Design notebook: an antibody Fv against the C-terminal domain of DnaA

The target is the C-terminal domain of the chromosomal replication initiator protein DnaA, numbered from the first residue shown: MNDKEKELWRVIDNVIKCCAIELQNGELSITREDVLGKSRAENLVMARCMVVEQMIHAGFSITTIATVLNRTVSAVRHLSKMSYTYISTSRVYRLATAQATLLNKDVEPICI
The starting design is an antibody Fv with a heavy chain (H:) and a light chain (L:), each numbered sequentially from its own first residue: VH: QVQLQESGPGLVAPSQSLSITCTVSGFSLDDYPVNWVRQPPGKGLEWLGMINSLGNTAYNSALKSRLSISKDNSKSQVFLKMNSLHTDDTARYYCARGRRYKMDYWGQGTTLTVSS VL: DIVLTQSPASLSASVGETVTITCRASGNILIFLAWYQQKQGKSPQLLVYYASNLADGVPSRFSGSGSGTQYSLKINSLQPDDFGSYYCQHSLNVLYTFGGGTKLEIK

Structure prediction before any mutation:
């Protein structure tokens, strides 16, 4: 796996780590496959929203984010909008996002 | 060369609406959020809101009902609209490029006076 | 919402002195604090981000520190060009908040 792909996975893995800590409901694991999958479970939707938010803040393009998540550009825009909603309504989402941001603060964007 | 430049009407009557344009160069609005900040004469900075690279907006909760931020990526422009102006809205209005939880480049600002 | 309280609100000092400005947050902001300098009649300029990282071109006599709820900006050996206003700013989870500002005047 090249250095660009390692950086993308680092963002996702840091989100998964923070979700396991902050969004616990007696379950401790969200996998990479879960994040890239199509399940509408709220904890997985929150994780995807968080990945989009982290990648936007790090400076990744929308087309890169869409490619990484195996989703359309329109779906990525929707996840970003949902992230803003979760930030305003969910304390656990805010805590998880804050910790993920700290872990990802030095992530450099790549061009695809 | 990253640049932001605000332009607006200068003088507006109370109860009217404001529209200020931020024209950017040296970066793409597809890659960076833009923030709006104002400063009343002799007072501090107040964050108004932002539009992210994807077009989603967030606003200062105290002003949200009167604010609207939009953009046109093809023209490299961001727009601030504010309704129901009061004399207290008299301020210098800035746009600033945001990323990684900071505002690294600011426009020169444009002064709005709300007076009858 | 997080409230940032700056102190002092104003400060008089002489060229060559060292000053410290503080910013207290109403809740933990995890180091996501920036400092801005605004000279009279000019736009704000970024000085510090992530509590302690100097922005490009900022002289090393400026330093930021802090974590949690307590943050400081220290200016060693004041120069004439350092007089103006200083603002702390917090941004976490897409919402931005400024402190009330500190006006640094020449004595």
């Amino acid at each position: 796996m090249n250095d660009k792909e390692k950086e993308l996975w680092r963002v996702i893995d840091n989100v998964i780590k923070c979700c396991a800590i902050e969004l616990q409901n007696g379950e401790l694991s969200i996998t990479r496959e879960d994040v890239l999958g199509k399940s509408r479970a709220e904890n997985l939707v929150m994780a995807r929203c968080m990945v989009v938010e982290q990648m936007i803040h790090a400076g990744f393009s929308i087309t890169t984010i869409a490619t990484v998540l195996n989703r359309t550009v329109s779906a990525v825009r929707h996840l970003s909008k949902m992230s803003y909603t979760y930030i305003s309504t969910s304390r656990v989402y805010r805590l998880a996002t804050a910790q993920a941001t700290l872990l990802n603060k030095d992530v450099e964007p790549i061009c695809i | 060369q990253v640049q932001l430049q605000e332009s607006g009407p200068g003088l507006v009557a109370p109860s009217q609406s404001l529209s200020i344009t931020c024209t950017v160069s040296g970066f793409s609005l597809d890659d960076y959020p833009v923030n709006w900040v104002r400063q009343p004469p002799g007072k501090g900075l107040e964050w108004l809101g932002m539009i992210n690279s994807l077009g989603n907006t967030a606003y200062n909760s105290a002003l949200k009902s009167r604010l609207s931020i939009s953009k046109d990526n093809s023209k490299s422009q961001v727009f601030l609209k504010m309704n129901s102006l009061h004399t207290d809205d008299t301020a210098r209005y800035y746009c600033a490029r945001g990323r990684r939880y900071k505002m690294d480049y600011w426009g020169q600002g444009t002064t709005l006076t709300v007076s009858s | 919402d997080i409230v940032l309280t700056q102190s002092p609100a104003s400060l008089s000092a002489s060229v060559g002195e060292t000053v410290t400005i503080t910013c207290r947050a109403s809740g933990n902001i995890l180091i996501f604090l920036a400092w801005y300098q605004q000279k009279q009649g000019k736009s704000p300029q970024l000085l510090v981000y992530y509590a302690s990282n100097l922005a490009d071109g900022v002289p090393s006599r400026f330093s930021g520190s802090g974590s949690g709820t307590q943050y400081s900006l220290k200016i060693n050996s004041l120069q004439p060009d350092d007089f103006g206003s200083y603002y702390c700013q917090h941004s976490l989870n897409v919402l931005y908040t400024f402190g009330g500002g500190t006006k640094l005047e020449i004595k």
Every structure here is predicted, and every label of stronger or weaker binding rests on interface scores computed from those structures, not on measurement.

The likely effect of H:N56R, in CDR-H2, is that binding gets much weaker. In the starting design, H:Asn56 hydrogen-bonds to the target's Ser80 and lies against Lys81 and Tyr84. With arginine there, the model finds no reliable placement, so no new contacts can be read. A plausible reason is charge: arginine brings a positive group close to the target's own Lys81. The starting design remains the best so far.

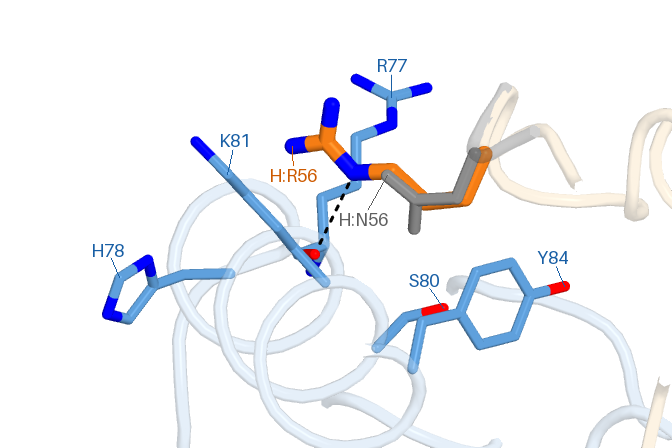
Close-up of H:N56R with target residues Arg77, His78, Ser80, Lys81 and Tyr84; the old side chain is gray, the new one orange and the target blue. Dashes in these pictures mark polar contacts in a single prediction; a bond that most other predictions lack is treated as absent in the text.

Introduce H:A58L, H:R99K and H:R100K together and what you get is a predicted improvement in binding. Position 58 is in CDR-H2, the other two in CDR-H3. H:Leu58 stays against the target's Tyr84, where H:Ala58 was, with a larger apolar side chain. H:Arg99 rested on Gly59; H:Lys99 makes only slight contact with His57. H:Arg100 hydrogen-bonded to the backbone of Ala58, Lys105 and Val107; H:Lys100 keeps the Val107 bond, adds a backbone-to-backbone bond with His57 and forms a salt bridge with Glu108. That new charge pairing may help, but the three substitutions are not separated. All three are carried forward.

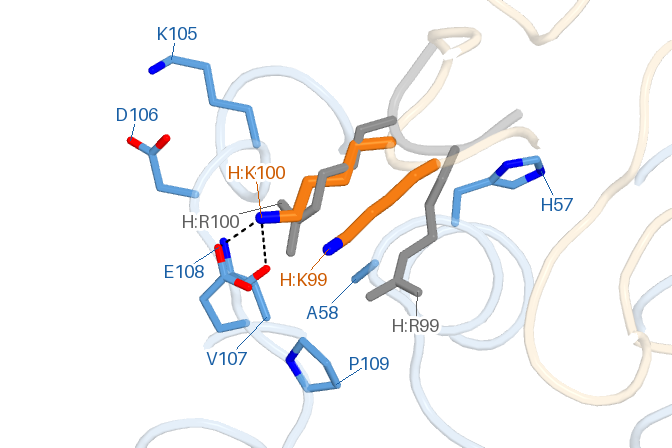
Close-up of H:R99K and H:R100K with target residues His57, Ala58, Lys105, Asp106, Val107, Glu108 and Pro109.

In the modelled H:L54Y variant, the interaction with the target is greatly weakened. H:Leu54, in CDR-H2, sits among the target's Ile56, Ile62, Val76 and Arg77, a largely apolar setting. The tyrosine version has no dependable pose, so its contacts are unknown. Tyrosine's polar hydroxyl may be poorly suited to such greasy surroundings. The substitution is dropped, and H:Leu54 stays.

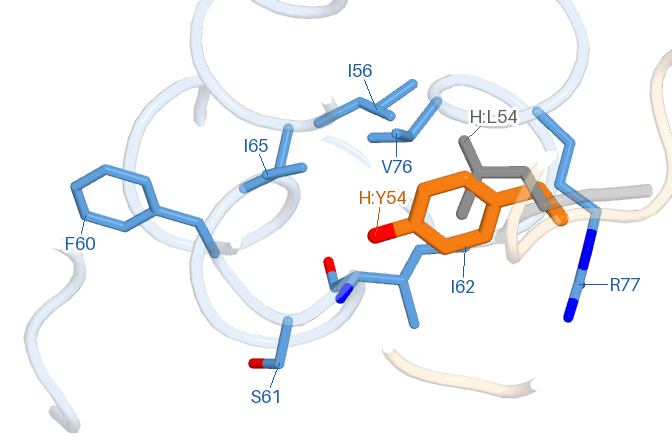
Close-up of H:L54Y, laid onto the earlier design's pose, with target residues Ile56, Phe60, Ser61, Ile62, Ile65, Val76 and Arg77.

The likely effect of H:N52P, L:F32L and L:N93R together is that binding gets much weaker. In the best design so far, H:Asn52 (CDR-H2) hydrogen-bonds to the target's Ser80 and Tyr84, L:Phe32 (CDR-L1) covers Thr101 and Leu102, and L:Asn93 (CDR-L3) touches Arg94. The variant's pose is too uncertain to show what replaces these contacts. Placing L:Arg93 near the target's Arg94 could add repulsion between like charges, but the blame cannot be divided among the three. None is kept.

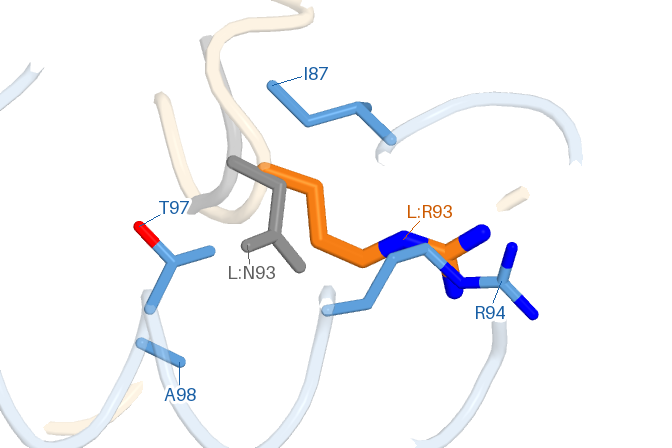
Close-up of L:N93R, laid onto the earlier design's pose, with target residues Ile87, Arg94, Thr97 and Ala98.

Introduce L:V94Y, in CDR-L3, and what you get is a predicted decline in binding. L:Val94 is a compact side chain resting on the target's His57 and Tyr84. L:Tyr94 reaches further, touching Glu53, His57, Ile87 and Thr97, but gives up Tyr84. Its neighbor L:Asn93 also gains contact with Ile87. The tally of contacts does not explain the loss; the bulkier ring may simply fit less comfortably. L:Val94 is retained.

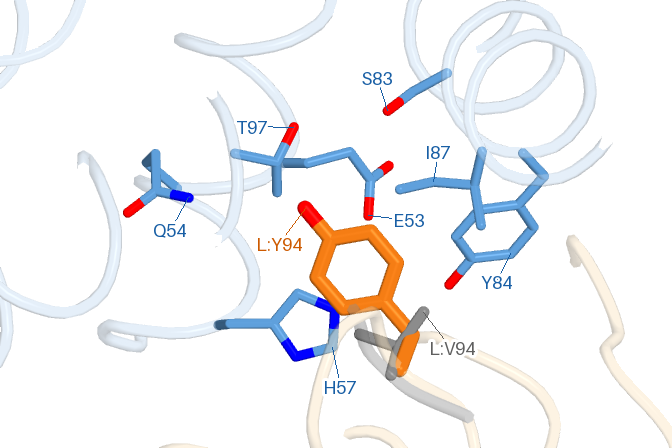
Close-up of L:V94Y with target residues Glu53, Gln54, His57, Ser83, Tyr84, Ile87 and Thr97.

In the modelled H:S53Y variant, the interaction with the target is weakened. H:Ser53, in CDR-H2, has only a light touch on the target's Ile56. H:Tyr53 rests on Ile56 and Phe60 and hydrogen-bonds to the backbone of Phe60. Elsewhere, however, H:Met50 leaves His57, H:Leu54 leaves Val76, and H:Lys100 loses its backbone bond with His57. The large ring may gain its own contacts by disturbing its neighbors'. The best design so far keeps H:Ser53.

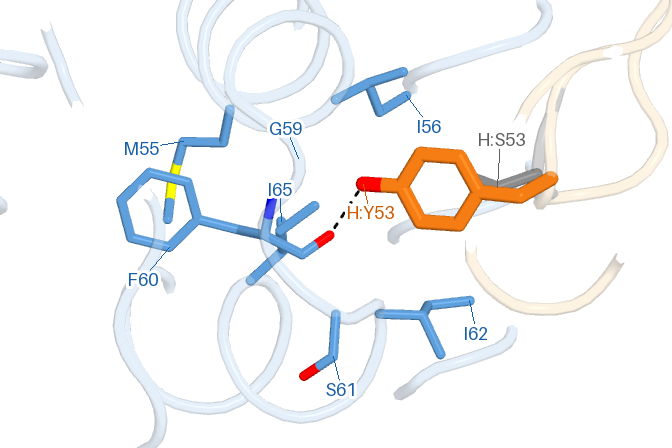
Close-up of H:S53Y with target residues Met55, Ile56, Gly59, Phe60, Ser61, Ile62 and Ile65.

The likely effect of H:N56V, in CDR-H2, is that binding gets stronger. H:Asn56 hydrogen-bonds to the target's Ser80 and to the backbone of Arg77, and lies against Ser80, Lys81 and Tyr84. H:Val56 cannot make those side-chain hydrogen bonds, but it touches all four residues. Perhaps a small, uncharged, apolar side chain suits this spot because it leaves no polar group to satisfy. H:Val56 joins the best design so far.

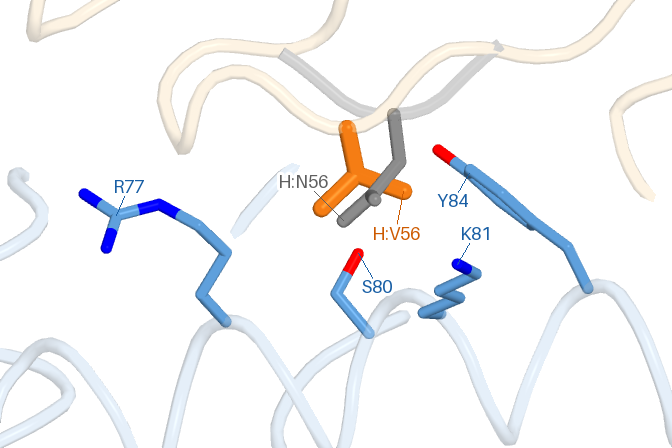
Close-up of H:N56V with target residues Arg77, Ser80, Lys81 and Tyr84.

Introduce L:Y50W, in CDR-L2, and what you get is no predicted shift in binding. L:Tyr50 rests on the target's Lys105 and hydrogen-bonds to its backbone. L:Trp50 stays against Lys105 but loses that hydrogen bond. Both residues offer a broad aromatic face to the lysine, which may be why the exchange is neutral. With nothing gained, L:Tyr50 stays in the best design so far.

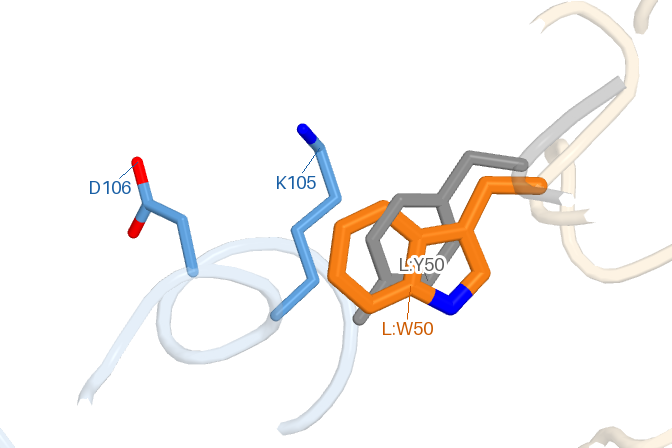
Close-up of L:Y50W with target residues Lys105 and Asp106.

In the modelled variant with H:D30I, H:N52S and H:K99L, the interaction with the target is greatly weakened. H:Asp30 (CDR-H1) had slight contact with the target's Ser61 and Ile62, and H:Ile30 has none that lasts. H:Asn52 touched Ile56 and hydrogen-bonded to Ser80 and Tyr84; H:Ser52 only grazes Tyr84. H:Leu99 moves onto Gly59, while H:Lys100 loses its bond to the Val107 backbone. Serine's shorter side chain may fail to span the gap that asparagine did, though the design does not isolate it. All three are discarded.

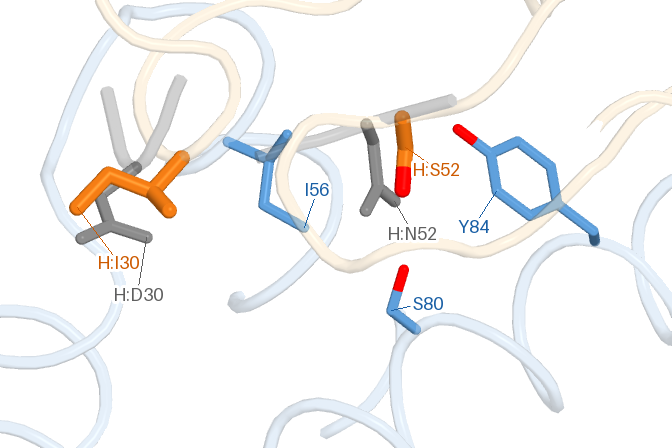
Close-up of H:D30I and H:N52S with target residues Ile56, Ser80 and Tyr84.

The likely effect of H:N52S, H:L54V and H:K100L together is that binding gets much weaker. The whole pose shifts. H:Ser52 rests on the target's Tyr84 without the hydrogen bonds of H:Asn52. H:Val54 leaves Ile56, Ile62 and Val76 for Arg77, Ser80 and Lys81. H:Leu100 sits on His57 but, being uncharged, cannot keep the salt bridge with Glu108. That lost pairing may matter, yet the combined changes hide each one's share. The best design so far is unchanged.

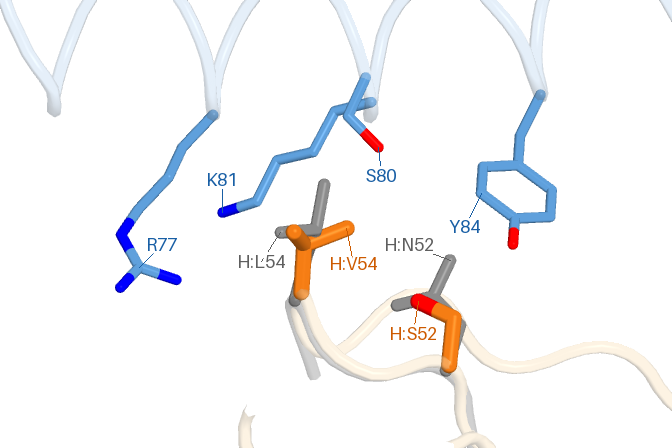
Close-up of H:N52S and H:L54V, with the old binder laid onto the new pose, and target residues Arg77, Ser80, Lys81 and Tyr84.

Introduce H:V56N, H:K100R and L:Y96W and what you get is a predicted decline in binding. H:Asn56 regains its hydrogen bonds to the target's Ser80 and the Arg77 backbone. H:Arg100 reproduces the contacts of H:Lys100, including the salt bridge with Glu108. L:Tyr96, in CDR-L3, only brushed His57, and L:Trp96 has no lasting contact. These contacts do not explain the drop. Asparagine already compared poorly with valine at H:56, so that reversal may contribute, but its share is unknown. None of the three is adopted.

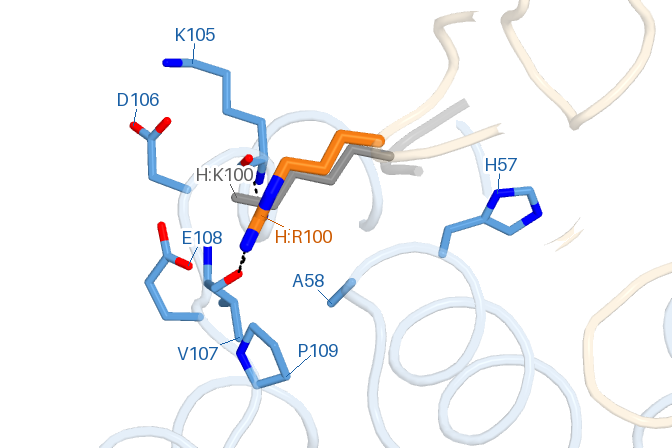
Close-up of H:K100R with target residues His57, Ala58, Lys105, Asp106, Val107, Glu108 and Pro109.

In the modelled variant with H:L54G, H:L58F and L:L92I, the interaction with the target is greatly weakened. Before the change, H:Leu54 fills the area around the target's Ile56, Ile62, Val76 and Arg77, H:Leu58 covers Tyr84, and L:Leu92 (CDR-L3) touches Ala98. No trustworthy pose emerges afterward. Glycine has no side chain to occupy the apolar site at H:54, a likely cost, but the other two changes may also contribute. All three original leucines stay.

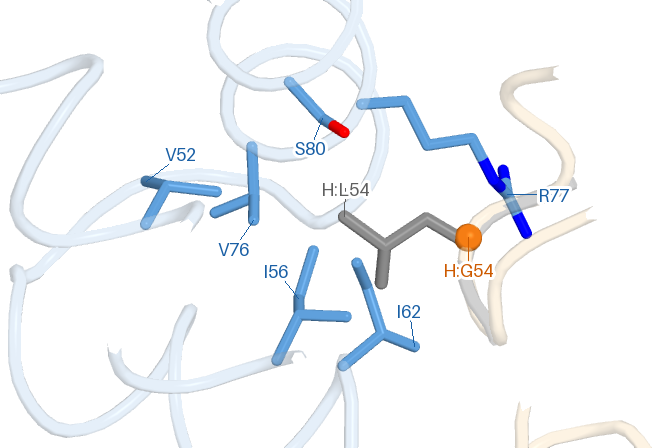
Close-up of H:L54G with target residues Val52, Ile56, Ile62, Val76, Arg77 and Ser80.

The likely effect of H:L54F, in CDR-H2, is that binding gets stronger. H:Phe54 keeps leucine's contacts with the target's Ile56, Ile62, Val76 and Arg77, including the bond from its own backbone to Arg77, and adds Ile65 and Val73. H:Asp30 and H:Asp31 also gain contacts with Ile62 and Ser61, while L:Leu30 and L:Ile31 lose theirs with Ala98 and Lys105. A larger side chain that is still wholly apolar probably suits this greasy site. H:Phe54 is carried forward.

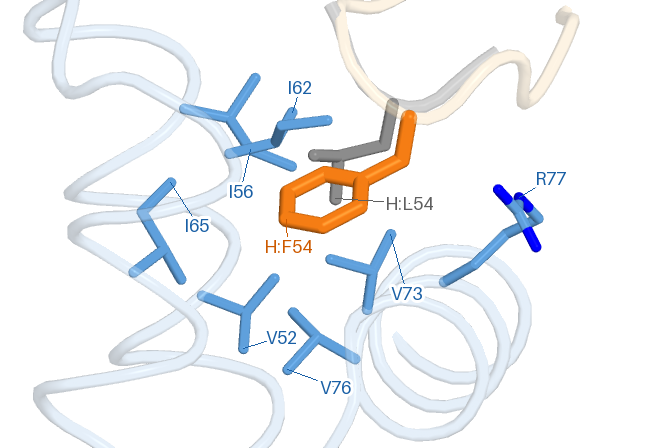
Close-up of H:L54F with target residues Val52, Ile56, Ile62, Ile65, Val73, Val76 and Arg77.

Introduce H:Y32F, H:V56P and L:Y50L and what you get is a large predicted decline in binding. H:Tyr32 (CDR-H1) rested on the target's Gly59, and H:Phe32 does not hold that contact. L:Leu50 likewise loses Lys105. H:Pro56 still touches Arg77, Ser80, Lys81 and Tyr84, so its local contacts look sound. H:Asp30 and H:Asp31 also lose their contacts with Ile62 and Ser61. Losing the aromatic ring at L:50 may hurt, but the trio cannot be untangled. The best design so far stands.

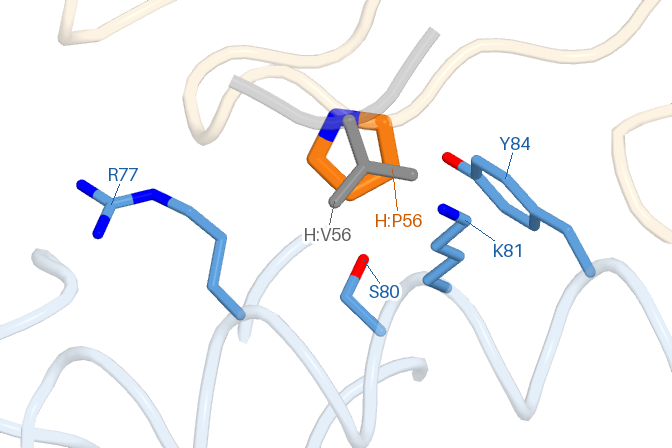
Close-up of H:V56P with target residues Arg77, Ser80, Lys81 and Tyr84.

In the modelled H:L58F variant, the interaction with the target is weakened. Both H:Leu58 and H:Phe58, in CDR-H2, lie against the target's Tyr84. The differences are nearby: H:Met50 leaves Tyr84, H:Asn52 loses its hydrogen bond to Tyr84, and H:Tyr32 leaves Gly59. L:Leu30 gains Ala98. The bulkier phenylalanine may crowd the other residues that share Tyr84. H:Leu58 is kept.

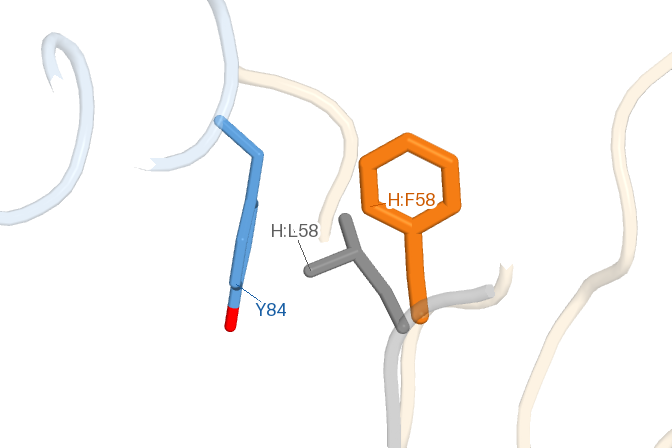
Close-up of H:L58F with target residue Tyr84.

The likely effect of L:Y50K, in CDR-L2, is that binding gets much weaker. L:Tyr50 rests on the target's Lys105. L:Lys50 instead hydrogen-bonds to the Lys105 backbone and forms a salt bridge with Asp106. Farther away, H:Lys99 loses its salt bridge with Glu108, and H:Asp31 and H:Tyr32 lose Ser61 and Gly59. The local gains do not account for the result; a second positive charge beside Lys105 may be part of the cost. L:Tyr50 remains.

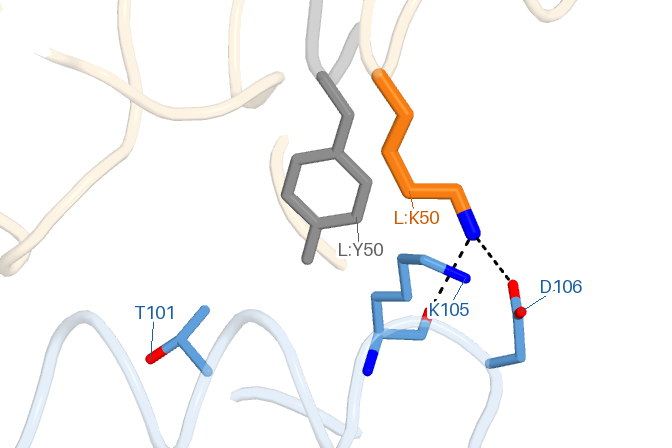
Close-up of L:Y50K with target residues Thr101, Lys105 and Asp106.

Introduce H:M50Y, H:S53F and H:L58F, all in CDR-H2, and what you get is a large predicted decline in binding. H:Tyr50 trades methionine's contact with the target's Tyr84 for a hydrogen bond to it. H:Phe53 settles on Ile56, and H:Phe58 stays on Tyr84. Meanwhile, H:Asp30 and H:Asp31 lose Ile62 and Ser61. Three added rings may be too much bulk for one loop, though their effects are not separated. None is carried forward.

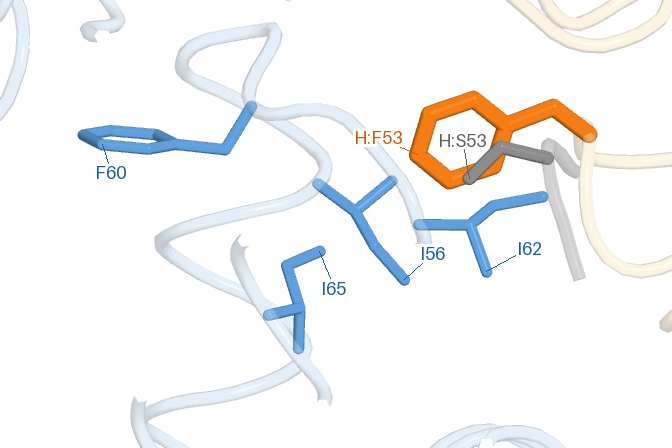
Close-up of H:S53F with target residues Ile56, Phe60, Ile62 and Ile65.

The overall best is therefore the design completed by H:L54F. It differs from the start by H:L54F, H:N56V, H:A58L, H:R99K and H:R100K, and its predicted binding is far stronger.

The final design, heavy and light chains: VH: QVQLQESGPGLVAPSQSLSITCTVSGFSLDDYPVNWVRQPPGKGLEWLGMINSFGVTLYNSALKSRLSISKDNSKSQVFLKMNSLHTDDTARYYCARGKKYKMDYWGQGTTLTVSS VL: DIVLTQSPASLSASVGETVTITCRASGNILIFLAWYQQKQGKSPQLLVYYASNLADGVPSRFSGSGSGTQYSLKINSLQPDDFGSYYCQHSLNVLYTFGGGTKLEIK

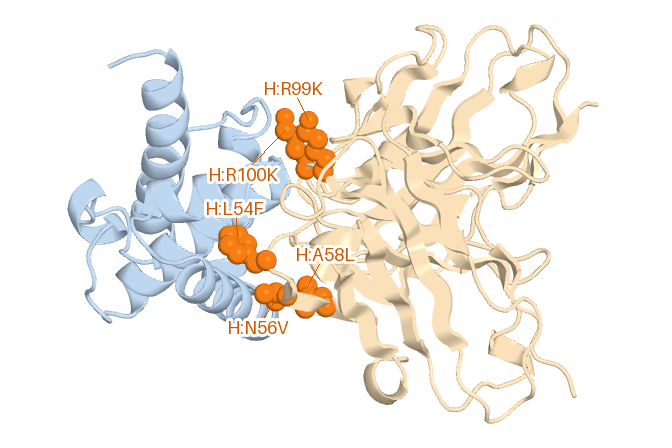
The whole final complex, with the target pale blue, the binder pale orange and the side chains that differ from the start shown as orange spheres.

What the predictions favor is a CDR-H2 that is apolar, closely fitted and free of added charge. H:54 carries much of the interface and wants a large, wholly apolar side chain among the target's Ile56, Ile62, Ile65, Val73 and Val76: phenylalanine improves on leucine, while tyrosine fails badly. Valine and glycine appear there only in losing combinations. H:56 favors valine over asparagine, and arginine beside Lys81 is best avoided. H:58 favors leucine over phenylalanine against Tyr84; leucine's advantage over alanine was seen only alongside other changes. H:53 is better small, as serine, than as tyrosine.

Other lessons are less certain. H:Asn52 looks worth keeping for its hydrogen bonds to Ser80 and Tyr84, since every design replacing it falls far behind, though always with other changes present. Lysines at H:99 and H:100 suit the acidic Glu108, but they arrived together with H:A58L, and their replacements were also tested only in mixtures. On the light chain, L:50 wants an aromatic side chain over Lys105: tyrosine and tryptophan are equivalent, and lysine is much worse. L:94 prefers compact valine to tyrosine. Across the interface, extra contacts alone are a poor guide, because several substitutions gain them locally and still lose predicted binding.